# Side-chain recognition at the surface of a Thorarchaeota GTP-binding protein

The target was a GTP-binding protein from Candidatus Thorarchaeota, possibly one domain of a larger chain.

Target sequence: MKHISLALIGDQKVGKTTIVNLLHKEFENQGTTYQLSTGDILYTIWELQTSSFEPARIEIFSKSFLEASQPYYRFVIIVSDSSRDDVDKIKISMKFLRQIFPNTRFAIIANKQDFENSFSSKQIEQMIKLPTLGLSAVDTTHRERLLNFIAYLIESDTGL

The starting design was a 94-residue minibinder: MSEKVEFDKEDLEILIKYKKSDPLFVAFILAGYIKANFEEVKKLKDISEEDKEDFIEEIKSKEGFEDYSDFLEELYEVFLENIEKFDSFVLNNN

Structure prediction before any mutation:
């Protein structure tokens, strides 16, 4: 059995909870932690509940996440609303996130791709240099794209 | 945190872009920089004038950063103007 720990971080309104709901229809939000079992994989999903990126709060969150997820594979998925402001914030915040989450793999979910002024997932990937999936989390037909992205991250992610 | 965080010119340009329109974001990034690079600072409200001078000199001493001196002063003032919000958030979340 593979144990995968996923931390969802991002601003309050980027749609983190909607992303979790795409992953599992019976999923229940009971605070900051969710568990999903599918096939031979047990997911533990952590959702940061803050309304903004704040290095000190992310540092406290990361301590709990890192301590609880050994010896699991660890991923941090940054959920963005794909706006210029949010992408700018993510870009500079990566300086702290890489040190706050050592030995952890990073990816981006570029949510709200149906908005006219959103950066594309390709633009965000080029700007931030992380694997990026573009989707609209309110569109339930995007569930398969999200599941395939996570499987890709698990199978291809070998980085420190 | 085991390693210092460095700002490049692109990072400073982001902070300059948002210093007036989103000063709380700028202040949060600067708080993170101070926590990463000045391990002796346990509470942000206890930052001294010497800490300010060390912050500015550390960034300004890099080659090609001389033109940012006035902006570094302005960015630090944005942080100081919002420092009470950091202490309030930390105290309320404990």
């Amino acid at each position: 059995m593979k144990h995968i720990s996923l931390a969802l971080i991002g601003d309050q309104k980027v749609g983190k909870t909607t992303i979790v709901n795409l992953l599992h229809k019976e999923f229940e939000n009971q605070g900051t932690t969710y568990q999903l079992s599918t096939g031979d994989i047990l997911y533990t999903i952590w959702e940061l509940q803050t309304s903004s990126f704040e290095p000190a709060r992310i540092e406290i969150f990361s301590k709990s996440f890192l301590e609880a997820s050994q010896p699991y594979y660890r991923f941090v998925i940054i959920v963005s609303d794909s706006s210029r402001d949010d992408v700018d914030k993510i870009k500079i915040s990566m300086k702290f996130l890489r040190q706050i989450f050592p030995n952890t793999r990073f990816a981006i979910i570029a949510n709200k791709q149906d908005f006219e002024n959103s950066f594309s997932s390709k633009q965000i990937e080029q700007m931030i240099k992380l694997p990026t999936l573009g989707l609209s989390a309110v569109d339930t037909t995007h569930r398969e794209r999200l599941l395939n992205f996570i499987a890709y991250l698990i199978e291809s992610d070998t980085g420190l | 945190m085991s390693e210092k965080v460095e700002f490049d010119k692109e990072d400073l340009e982001i902070l300059i872009k948002y210093k007036k329109s989103d000063p709380l974001f700028v202040a949060f990034i600067l708080a993170g920089y101070i926590k990463a690079n000045f391990e002796e600072v346990k509470k942000l409200k206890d930052i001294s004038e010497e800490d300010k001078e060390d912050f500015i000199e550390e960034i300004k001493s890099k080659e090609g950063f001389e033109d940012y001196s006035d902006f570094l002063e302005e960015l630090y003032e944005v942080f100081l103007e919002n420092i009470e919000k950091f202490d309030s958030f930390v105290l309320n979340n404990n």

The site was mostly helical. It included the target's nonpolar I92 and F96, acidic D85 and D88, and basic K89, K91 and K95, along with a second stretch from F53 to K63.

Every structure and binding outcome here was computed, and nothing was measured. A script chose the binder mutations, and each variant was compared with the baseline, the best design up to that point.

1. The E10I, D11E form of the binder was predicted to grip the target far less tightly. In the first helix, E10 had packed against target K91 and formed a salt bridge with it, whereas isoleucine made no lasting contact. E11 kept the bridge to target K95 but no longer packed against it. The lost charge pair was a plausible cause, although neither mutation was tested alone.

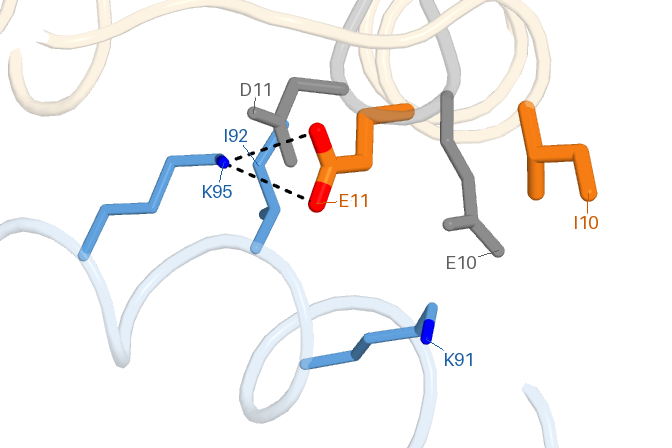
Binder mutations D11E and E10I beside target K91, I92 and K95, with old side chains gray, new ones orange and target residues blue. Throughout, dashed lines are the polar contacts of just the one model drawn; a bond that most other predictions lack is treated as absent in the text.

2. The E3K, Y18F change helped predicted binding. Residue 3 only grazed target Q99 in either form. Removing the hydroxyl at 18 ended hydrogen bonds to target D85 and D88, but the ring now lay against target D85 and K89, and binder K17 gained a salt bridge to target D85. Lysine may have served this acidic patch better than the hydroxyl had. This variant became the baseline.

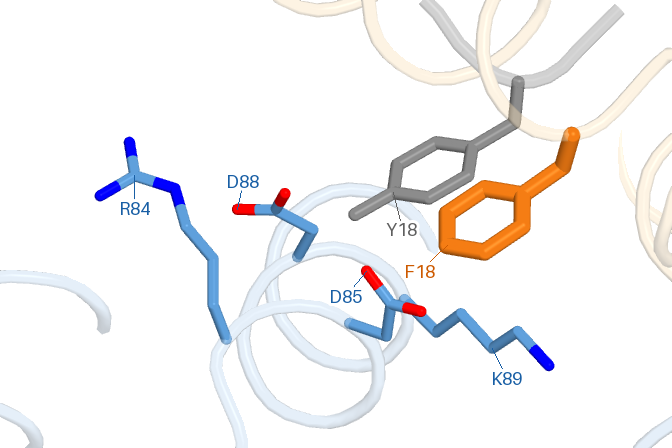
Binder Y18F with target R84, D85, D88 and K89.

3. With E6W, F28Y and I29V, the computed binding verdict worsened. W6 preserved a backbone hydrogen bond to target K95, and V29, in the second helix, still touched target I92 and F96. Y28 gained a hydrogen bond to target E54 but left F53. The binder shifted and its F86 and V90 lost contacts, which the new bond apparently did not offset.

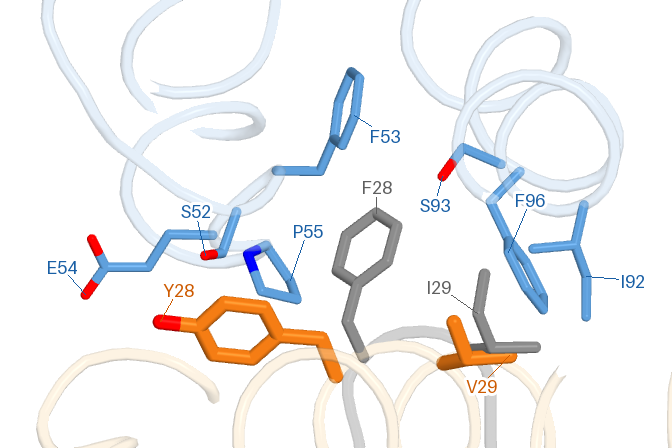
Binder F28Y and I29V with target S52 to P55, I92, S93 and F96.

4. The binder carrying E6D, K85E and F86Y was predicted to hold less tightly. D6 kept the backbone bond to target K95, Y86 still rested on target P55, and residue 85 lost only glancing contacts. These local differences explained little, but the binder moved, and its F7 parted from target I92 and K95.

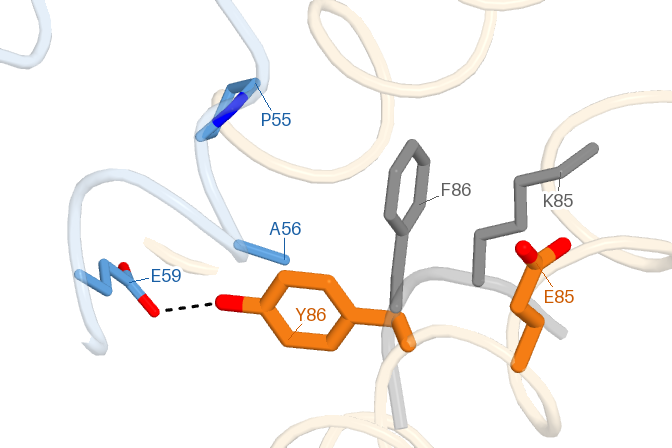
Binder F86Y and K85E with target P55, A56 and E59.

5. The combination D11N, L24F and F86Y badly hurt predicted binding. No reliable arrangement of the complex emerged, so new contacts could not be read. D11 had packed against target I92 and paired with K95, while L24 had only brushed target F53 and F86 had touched target P55. Neutralizing D11 was one possible cause.

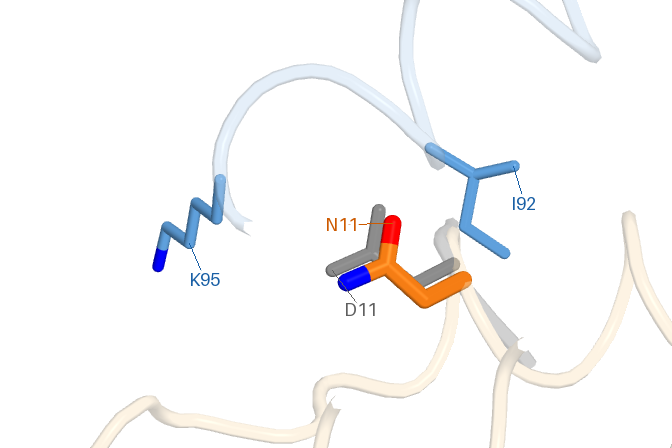
Binder D11N with target I92 and K95.

6. For I14T, F25W and F28K, the computed verdict improved. T14 stayed against target D88, a suitable neighbor for a small polar group. W25 kept contact with target K89 and I92, while K28 exchanged packing on target F53 and P55 for a salt bridge to E54. The binder shifted, its D8 pairing with target K95 and its K3 making a backbone bond to target Q99. All three mutations entered the baseline, with their separate shares unresolved.

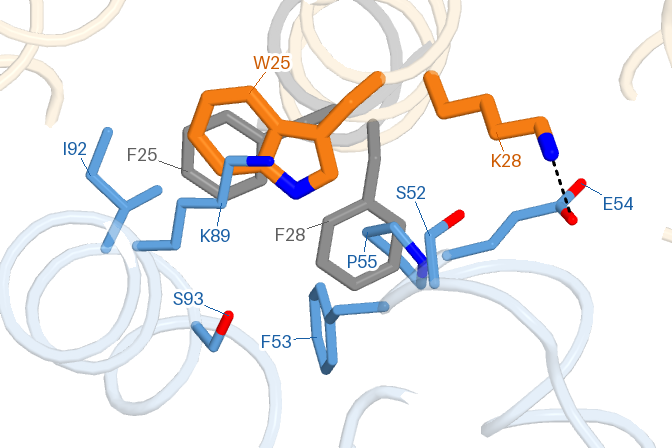
Binder F25W and F28K with target S52 to P55, K89, I92 and S93.

7. The D8Q, W25E form was expected to grip far more weakly. Glutamine gave up the loop's salt bridge to target K95. E25 touched target F53 and K89 but no longer covered I92, a nonpolar surface poorly suited to a carboxylate. Binder E10 also lost its bridge to target K91, suggesting a loosening that spread beyond the mutated positions.

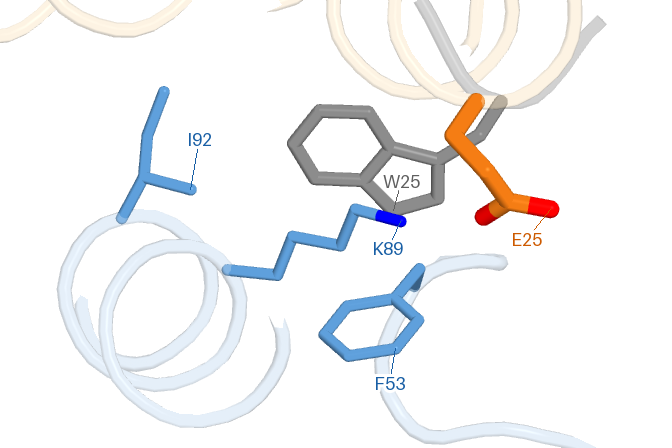
Binder W25E with target F53, K89 and I92.

8. The D22N, Y33R change was very damaging to predicted binding. Loop residue D22 had paired with target K89, which neutral asparagine scarcely reached. Y33 had packed on target F96, which arginine only skimmed. At the binder's C-terminus, N94 also lost hydrogen bonds to target A56 and E59. Both the charge pair and the aromatic contact may have mattered.

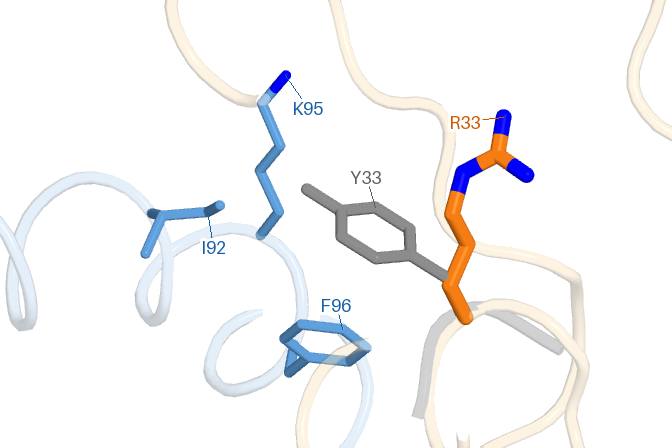
Binder Y33R with target I92, K95 and F96.

9. With D8Q, T14Y and D87Q, the modelled verdict was much worse. The larger Y14 reached target K91 as well as D88, but the two glutamines removed salt bridges to target K95 and R57. Binder V90 also left target A56 and R57. Added packing seemed a poor exchange for two charge pairs.

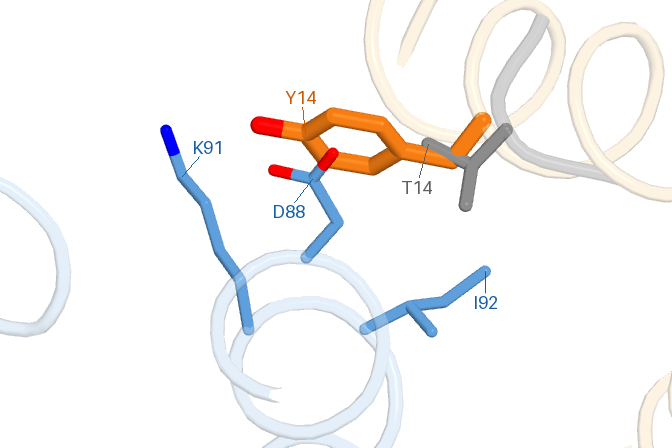
Binder T14Y with target D88, K91 and I92.

10. The G32I, L44S, D87Q binder was predicted to grip less tightly. Isoleucine packed against target P55 and F96, which glycine had hardly touched. However, S44 lost leucine's contact with target A56, Q87 lost the bridge to target R57, and binder K28 lost its bridge to target E54. Any benefit from filling the space at 32 could have been masked.

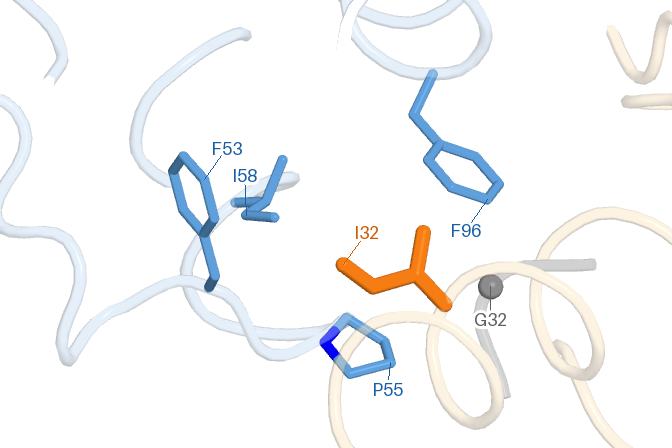
Binder G32I with target F53, P55, I58 and F96.

11. The L15I, K35Y change hurt predicted binding. Residue 15 packed on target I92 as either isomer. Y35 touched target A56 but could not reproduce lysine's salt bridge to target E59, and nearby binder Y33 left target F96. The missing positive charge was the more evident explanation.

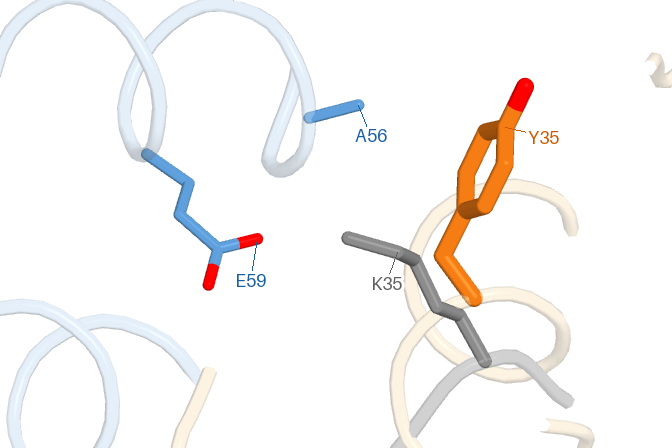
Binder K35Y with target A56 and E59.

12. For D11Y, K17R and N94T, the computed verdict worsened. Y11 still packed on target I92 and K95, but without a salt bridge. R17 kept both bridges to target D85 and D88 while approaching the like charge of R84. T94 preserved packing but lost hydrogen bonds to target E59 and the A56 backbone. Each mutation thus carried a plausible polar cost.

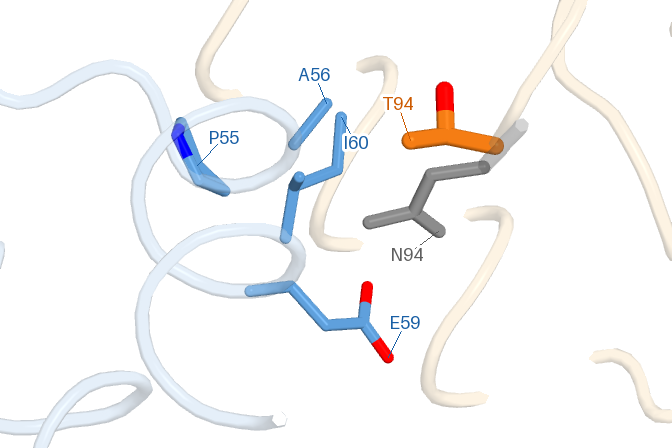
Binder N94T with target P55, A56, E59 and I60.

13. The D11E, F18W, K28R form was predicted to hold far less tightly. E11 retained aspartate's contacts, and W18 stayed on target D85 and K89 but left D88. R28 traded the bridge to target E54 for packing on F53 and a bond to the S52 backbone. Binder D8 and E10 also lost their salt bridges. Though chemically conservative, the larger side chains may have disturbed the fit.

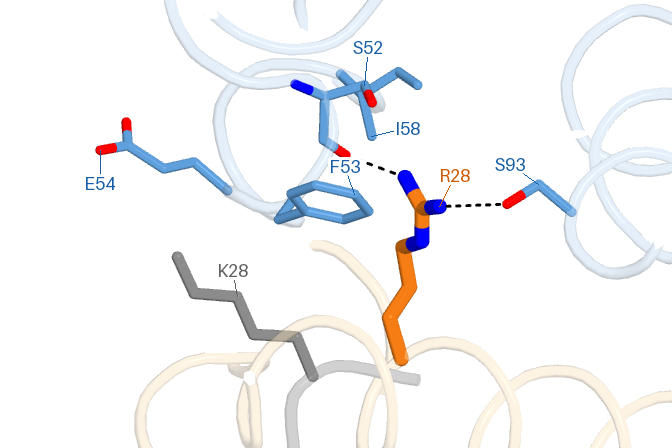
Binder K28R with target S52, F53, E54, I58 and S93.

14. Together, K28Q, G32F and L44I helped predicted binding. Q28 gave up the bridge to target E54, instead packing on P55 and bonding to the A56 backbone. Where glycine had offered almost nothing, F32 spanned target P55, A56, E59 and F96, although I44 lost contact with target A56. The ring plausibly joined the two parts of the site more fully than isoleucine had, but its effect was not isolated. This variant became the baseline.

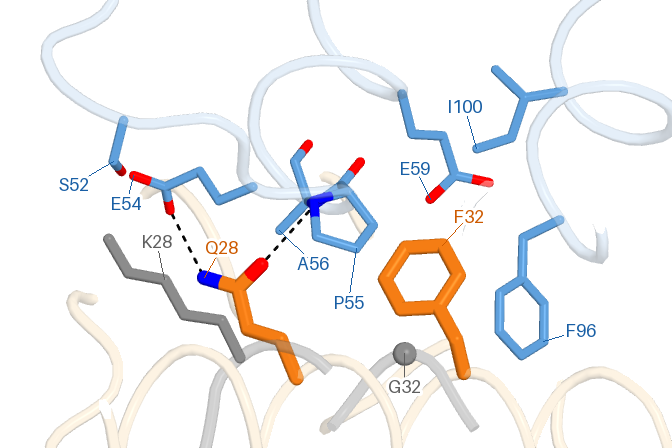
Binder K28Q and G32F with target S52, E54, P55, A56, E59, F96 and I100.

15. With V5Q, D8E and K35Y, the modelled verdict was far worse. Q5 gained hydrogen bonds to target Q99 and the K95 backbone but lost valine's packing on target F96. E8, despite its unchanged charge, no longer bridged to target K95, and Y35 lost the pairing with target E59. Binder D87 also parted from target R57. The new hydrogen bonds apparently fell well short of compensating.

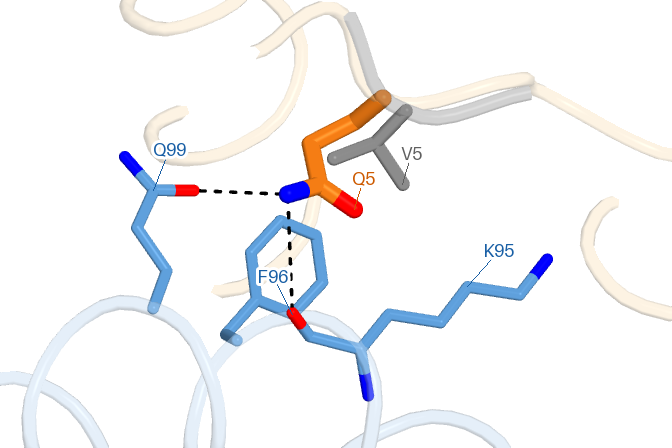
Binder V5Q with target K95, F96 and Q99.

16. The E6Q, F18E, W25L binder was predicted to grip far more weakly, and the complex could not be modelled with confidence. E6 had bonded to target K95 through the backbone. F18 had rested on target D85 and K89, and W25 had packed on target K89 and I92 while bonding to the F53 backbone. Losing both rings and placing an acid near target D85 were likely liabilities.

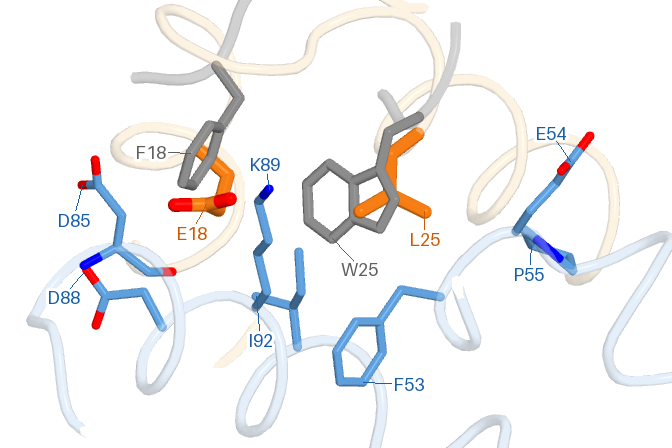
Binder W25L and F18E with target F53, E54, P55, D85, D88, K89 and I92.

Variant 14 was the best design overall, with a confidently modelled interface and far better predicted binding than the start. It carried E3K, I14T, Y18F, F25W, F28Q, G32F and L44I.

Final sequence: MSKKVEFDKEDLETLIKFKKSDPLWVAQILAFYIKANFEEVKKIKDISEEDKEDFIEEIKSKEGFEDYSDFLEELYEVFLENIEKFDSFVLNNN

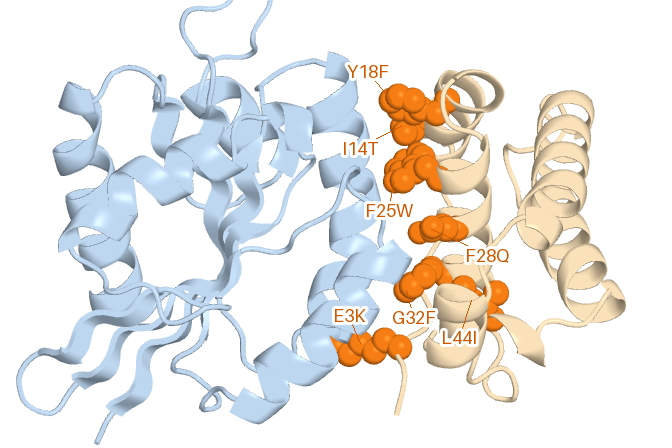
The final complex, with the target pale blue, the binder pale orange and side chains that differ from the start as orange spheres.

Since mutations always came in groups, single-position preferences remained inferences. The predictions favored nonpolar cover over target I92, F96 and P55, supplied by binder V5, L15, W25, I29, F32 and Y33. They also favored phenylalanine at 18, a small polar residue at 14, and glutamine at 28 beside the F32 ring.

Around this core, the predictions favored complementary charges. Binder D8 and D11 faced target K95, binder E10 faced target K91, binder D22 faced target K89, and binder D87 faced target R57. Binder K17 paired with target D85 and D88, and binder K35 with target E59. At the C-terminus, binder F89, V90 and N93 covered target A56 and I60, while binder N94 supplied hydrogen bonds.

The changes to avoid, on these predictions, were neutralizing those charges, lengthening D8 or D11 to glutamate, and putting charged groups in place of the rings at 18, 25 or 33. The bridge from binder residue 28 to target E54 was an exception, since the best design did without it.